# Changing a minibinder against a family 2 glycosyltransferase

The target is a family 2 glycosyltransferase from Bacillota, possibly a single domain of it.

Target sequence: MITSIVVLTYNELDKTKQCIDSLYKHTKRDDYELIIVDNGSSDGTKAYIQSLSDVIFIDNEKNQGFAKGCNQGLNVATGADVLFLNNDTVLTPNWLEPLRKALHETDQVAW

Starting binder: MRIIVAGDSDDEDFEKGAMEVISEHYKKDPDTKALYVKNISTIETREEAKKESKEFREKFKKLQ

The predicted pose of the binder on its target:
């Protein structure tokens, strides 16, 4: 089962690098696809994303807002679940499994 | 649709954006399930994740 992980970026290159490095370190690559939606960064974030292998890059010229950026990522997602990950996050070992299990158990927690 | 929104932030803008995205998709698909976790680095169990998401959902209902 594949989780589509969507990261929305707007500047903050160092936070994004730290987040993505932790994602690569603590998540089995076969368990996810990575979608990065850049919302018009000017601080080198676009070049950093372009250097990454095996990611889907949505490259916006201007900041389109949080909701629209997230929906762009969701529209290209192929995973069974979609996860919007904030770029200020430093992930830890085994972070994804508890979240996925909680989501799948929550048949009665529909919005 | 099944959605997780996750971060390590008390950022109100991130929380508000999550509410917008989840609300939009729930209107289109009432079977949408969502989990919101704002303290992802300290969560070790699925019960902790459920607790945080329940608190978020209750806050969201009050804002509706």
């Amino acid at each position: 089962m594949i989780t589509s992980i969507v990261v929305l970026t707007y500047n903050e290159l160092d936070k994004t690098k730290q987040c993505i490095d932790s994602l690569y370190k603590h998540t089995k690559r076969d368990d996810y696809e990575l979608i990065i939606v850049d919302n018009g960064s000017s601080d080198g974030t676009k070049a950093y994303i372009q250097s990454l292998s095996d990611v889907i890059f949505i490259d916006n010229e201007k900041n389109q807002g949080f909701a629209k950026g997230c929906n762009q990522g969701l529209n290209v997602a192929t995973g069974a679940d979609v996860l919007f990950l904030n770029n200020d996050t430093v992930l830890t070992p085994n972070w994804l499994e508890p979240l996925r299990k909680a989501l799948h158990e929550t048949d009665q927690v529909a919005w | 649709m099944r959605i997780i929104v996750a971060g390590d932030s008390d950022d109100e803008d991130f929380e508000k954006g999550a509410m917008e995205v989840i609300s939009e998709h729930y209107k289109k698909d009432p079977d949408t399930k969502a989990l919101y976790v704002k303290n992802i680095s300290t969560i070790e169990t699925r019960e902790e994740a459920k607790k945080e998401s329940k608190e978020f959902r209750e806050k969201f209902k009050k804002l509706q």

All structures and binding effects here are computed predictions, not laboratory measurements.

## Variant 1

How does Ile3Lys/Ser41Phe change affinity for the target?

Result: It probably lowers it sharply, so the starting binder remains the incumbent. Ile3, on the binder's first strand, rests against target Phe84, while loop residue Ser41 only grazes the target. The variant cannot be placed reliably. A charge beside Phe84 may be costly, but neither change is tested alone.

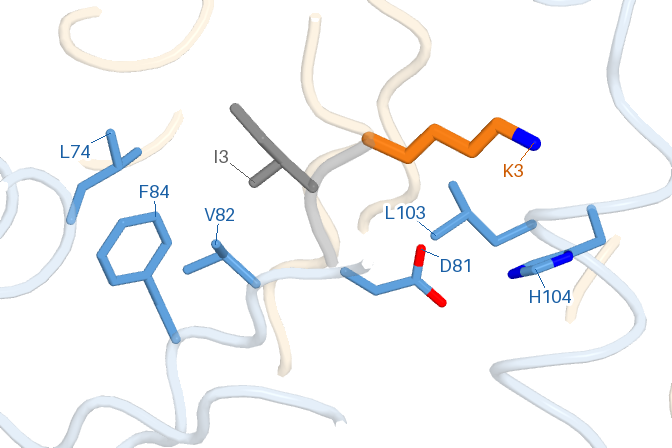
Ile3Lys, overlaid on the earlier pose near Val82 and Phe84, with the old side chain gray, the new one orange and target residues blue. In every panel, a dashed line is a polar contact in that particular model; the description keeps to bonds found in a majority of the models.

## Variant 2

Does binding get worse or better with Ile22Leu/Lys33Asp/Ile40Arg?

Result: Worse, most likely. In the binder's first helix, Leu22 loses isoleucine's contact with target Trp111. On the second strand, Asp33 gives up target Asp107. In the loop, Arg40 keeps target Thr89 and Trp95 but loses Leu99. Reduced nonpolar contact may contribute, and the incumbent stays.

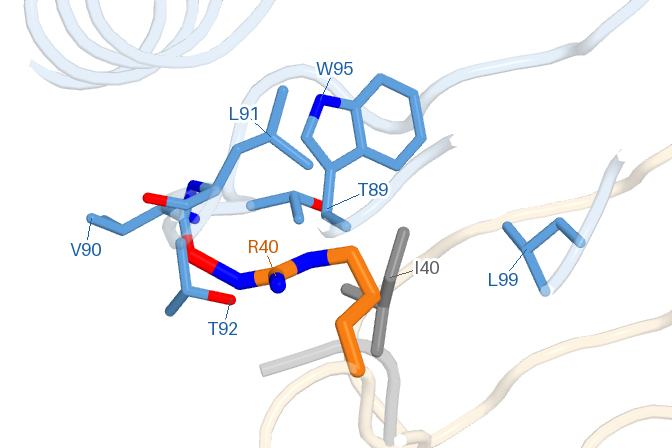
Ile40Arg beside target Thr89, Trp95 and Leu99.

## Variant 3

Will the target be bound less tightly after Ile3Glu/Asp8Ser/Leu35Val?

Result: Yes, less tightly, the prediction says. In the incumbent, Ile3 meets target Phe84, the backbone of loop residue Asp8 hydrogen-bonds to target Thr89, and Leu35 on the second strand covers target Leu99 and Ala102. The variant's placement is uncertain, so its contacts cannot explain the loss. Charge at position 3 is again a suspect.

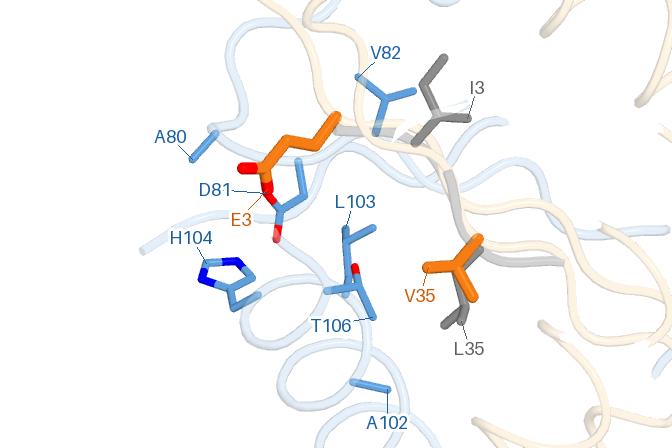
Ile3Glu/Leu35Val, overlaid on the earlier pose near target Val82, Ala102 and Leu103.

## Variant 4

Is binding worse or better with Val21Leu/Ile40Leu/Glu44Lys?

Result: Better, as modelled, making this the incumbent. Leu21, in the binder's first helix, keeps target Phe84 and trades Phe66 and Ala67 for Cys70. Leu40 adds target Leu91 to Thr89, Trp95 and Leu99. Loop position 44 stays peripheral. The leucines may fit these nonpolar patches better, though no change can be credited alone.

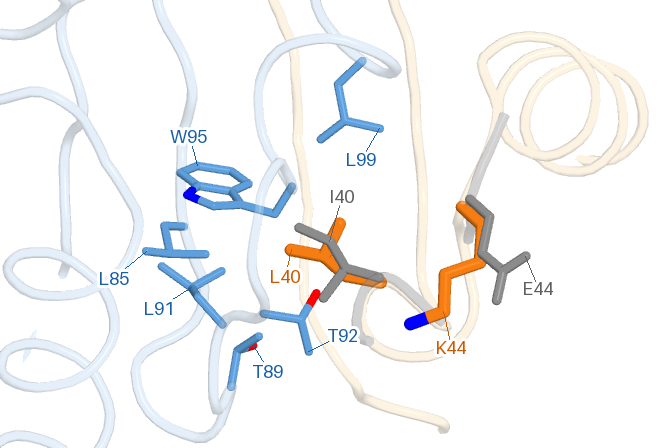
Ile40Leu/Glu44Lys near target Leu91, Thr92, Trp95 and Leu99.

## Variant 5

Is binding increased, decreased or unchanged by Met1Leu/Lys33Thr/Arg46Ala?

Result: Increased, by prediction, and all three changes carry forward. Leu1 keeps target Leu74, while Thr33 exchanges hydrogen bonds to the target backbone for contact with Leu103. In the binder's second helix, Arg46 forms a salt bridge with target Glu105 but sits near positively charged Lys101. Alanine removes both interactions while still touching Lys101 and Ala102, so relief of repulsion may help.

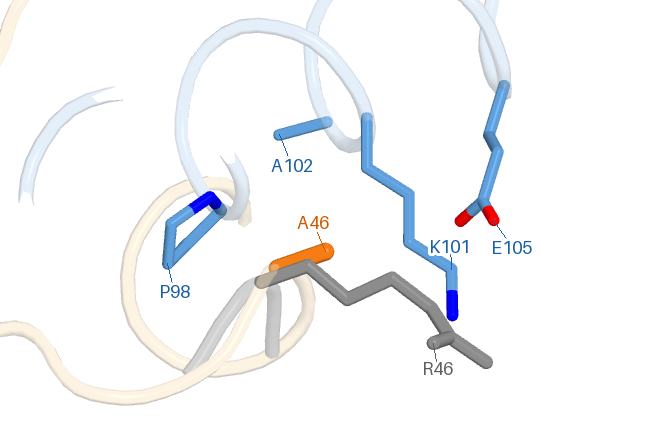
Arg46Ala beside target Lys101, Ala102 and Glu105.

## Variant 6

Good or bad for binding: Leu40Ala/Ala46Gly?

Result: Neither, in the prediction, so the incumbent stays. Both smaller residues only brush the target. Meanwhile, binder Val37 reaches target Leu99, and Asp8 and Ser41 gain backbone hydrogen bonds. These may compensate, suggesting that leucine at 40 is not essential.

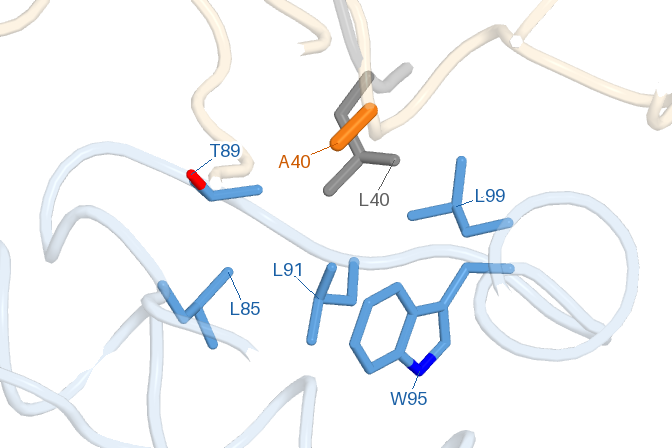
Leu40Ala near target Thr89, Leu91, Trp95 and Leu99.

## Variant 7

How does Ile3Leu/Leu21Ile/Arg57Gln change affinity?

Result: It probably leaves it about the same, and the incumbent stays. Leu3 shifts from target Phe84 to Val82. Ile21 keeps target Phe66, Cys70 and Phe84 and adds Ala67. Gln57, in the second helix, retains target Val109 but loses Trp111. Similar nonpolar side chains seem acceptable at 3 and 21.

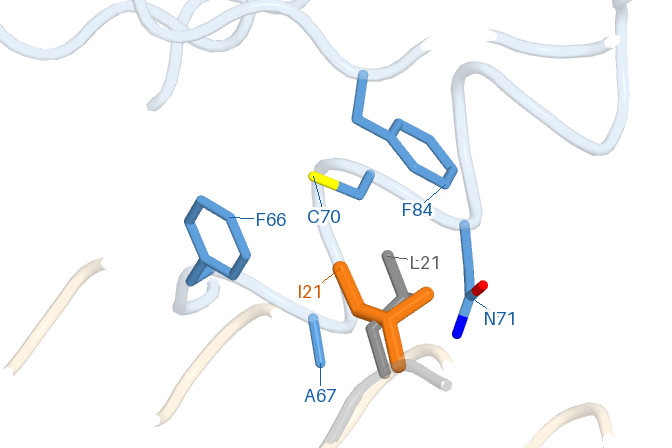
Leu21Ile among target Phe66, Ala67, Cys70 and Phe84.

## Variant 8

Does binding get worse or better with Thr33Lys?

Result: Most likely neither, so Thr33 stays. Lysine swaps contact with target Leu103 for a hydrogen bond to the Thr106 backbone. This reversal suggests that position 33 contributes little to variant 5's predicted gain.

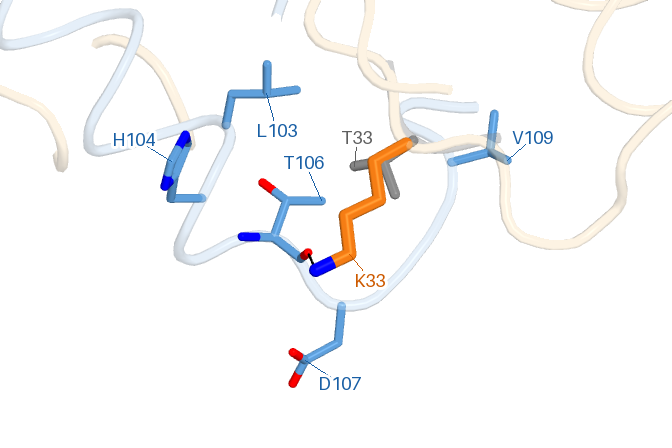
Thr33Lys near target Leu103 and Thr106.

## Variant 9

Will the target be bound less tightly after His25Ile?

Result: No, more tightly, as computed, and this becomes the incumbent. In the binder's first helix, His25 hydrogen-bonds to target Asn71 and touches Leu74. Isoleucine gives up that bond, keeps Leu74 and reaches Phe84. Covering this hydrophobic surface appears to be worth more than the polar contact.

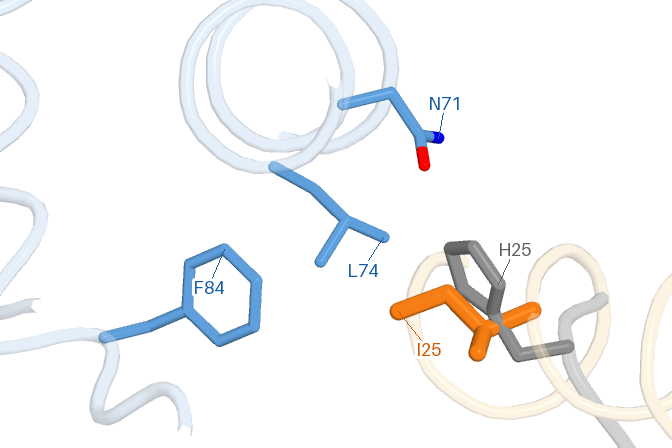
His25Ile beside target Asn71, Leu74 and Phe84.

## Variant 10

Is binding worse or better with Leu21Lys?

Result: Much worse, the model predicts. Leu21 nestles among target Phe66, Ala67, Cys70 and Phe84, whereas lysine keeps only Cys70. A charged amine is costly to remove from water and probably suits this greasy patch poorly. Leu21 stays.

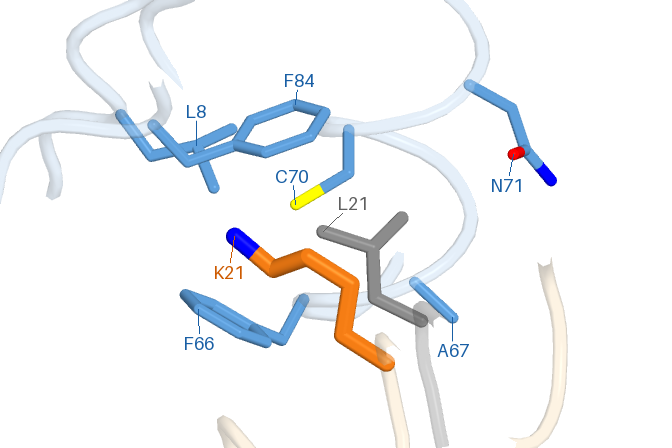
Leu21Lys among target Phe66, Ala67, Cys70 and Phe84.

## Variant 11

Is binding increased, decreased or unchanged by Ile4Val/Leu21Lys?

Result: Greatly decreased, by prediction. Val4 preserves the first strand's backbone hydrogen bonds to target Val82 and Phe84 but no longer reaches Leu99. Lys21 hydrogen-bonds to target Asn71, yet again loses both phenylalanines. Lysine alone gives a large predicted loss, so valine's own effect is unclear.

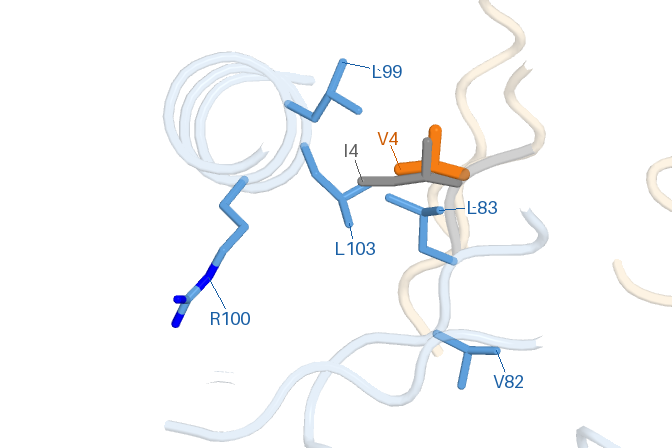
Ile4Val near target Leu83, Leu99 and Leu103.

## Variant 12

Good or bad for binding: Arg2His/Gly7Glu/Lys44Asp?

Result: Probably bad, and the incumbent stays. On the first strand, His2 keeps the backbone bond to target Val82 but loses arginine's salt bridges to Asp81 and Asp107 and its hydrogen bond to His104. Glu7 meets target Asn86, and Asp44 remains peripheral. Losing a positive charge beside those aspartates is a plausible cause.

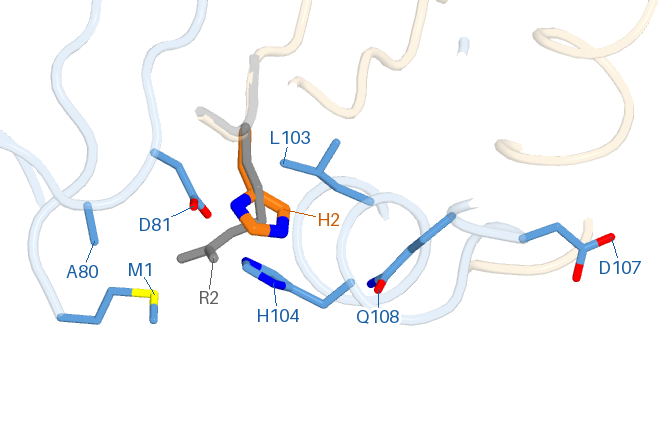
Arg2His near target Asp81, His104 and Asp107.

## Variant 13

How does Glu24Ser/Arg57Met/Phe60Tyr change affinity?

Result: It probably makes little difference, so the incumbent stays. Ser24, in the first helix, preserves the hydrogen bond to target Asn71. In the second helix, Tyr60 maintains aromatic contact with target Trp111, while Met57 moves from Trp111 to Val109. The preserved interactions may explain the tolerance.

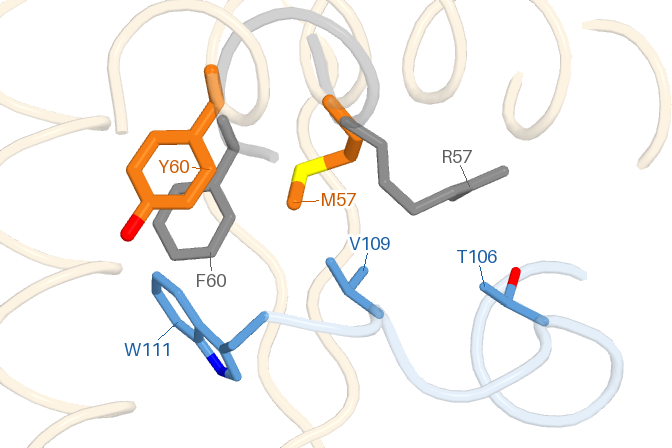
Arg57Met/Phe60Tyr near target Val109 and Trp111.

## Variant 14

Does binding get worse or better with Ala6Leu/Glu20Asp/Ala46Leu?

Result: Much worse, most likely. Leu6 keeps the first strand's backbone bonds and adds target Leu83, Leu85 and Trp95, but binder Leu40 loses Thr89 and Leu99. Asp20, in the first helix, withdraws from target Ala67, while Leu46 keeps alanine's partners. Bulk at 6 may crowd Leu40, though that change is not isolated.

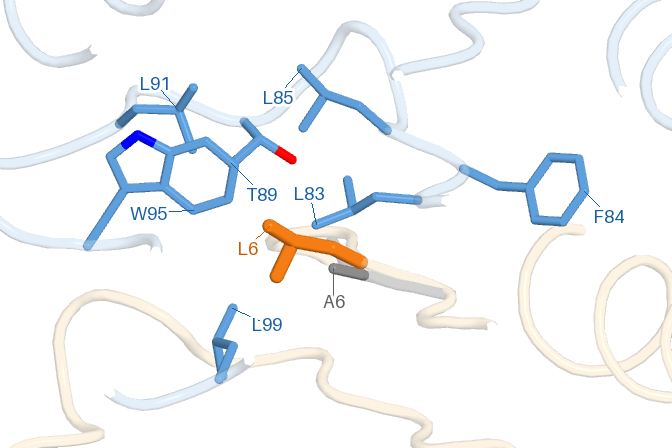
Ala6Leu near target Leu83, Leu85, Trp95 and Leu99.

## Variant 15

Will the target be bound less tightly after Leu1Met/Tyr26Arg?

Result: No, it is expected to be bound more tightly, and both changes carry forward. The restored Met1 still touches target Leu74, and Arg26, in the first helix, replaces tyrosine against target Trp111. Arginine can interact favorably with an aromatic ring, but the largely unchanged contacts do not explain the gain.

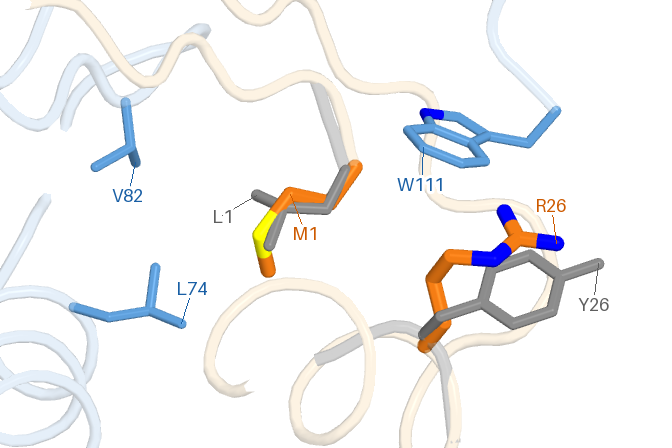
Leu1Met/Tyr26Arg near target Leu74 and Trp111.

## Variant 16

Is binding worse or better with Lys50Leu/Arg57Met/Lys62Glu?

Result: Worse, as predicted. All three changes lie in the second helix. Leu50 keeps target Ala102 but loses the salt bridge to Glu105. Met57 keeps target Trp111 but loses the hydrogen bond to Ala110's backbone. Position 62 has no lasting target contact either way. Since variant 13 tolerates Met57, the lost salt bridge is a likelier cause, though unproven.

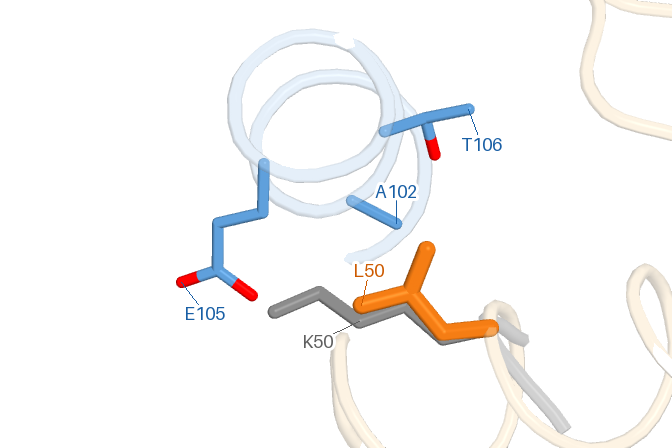
Lys50Leu beside target Ala102 and Glu105.

## The best design and what the target wants

Variant 15 is the best overall, with a confidently modelled interface and much stronger predicted binding than the start. It carries Val21Leu/His25Ile/Tyr26Arg/Lys33Thr/Ile40Leu/Glu44Lys/Arg46Ala.

Final binder: MRIIVAGDSDDEDFEKGAMELISEIRKKDPDTTALYVKNLSTIKTAEEAKKESKEFREKFKKLQ

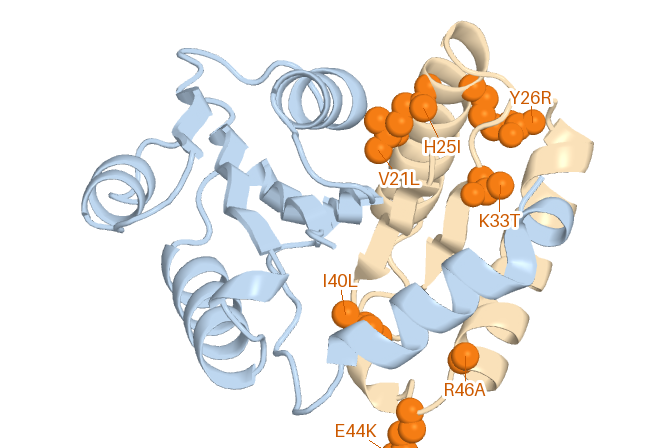
The final complex, with the target pale blue, the binder pale orange and side chains that differ from the start as orange spheres.

The predictions favor a binder strand whose positions 2, 4 and 6 pair with the backbone of target Val82, Phe84 and Asn86. Around target Phe84, they favor nonpolar side chains at binder positions 3, 21 and 25, with isoleucine at 25 the clearest single gain. Binder Ile4, Leu35 and Leu40 cover target Leu99, while Ile22, Arg26, Phe56, Arg57 and Phe60 surround target Trp111.

On weaker evidence, from combined changes, they favor positive charges at binder positions 2 and 50, facing target Asp81 and Glu105, and small residues at 6 and 46. Above all, they argue against lysine at 21, and more tentatively against charge at 3 or 40.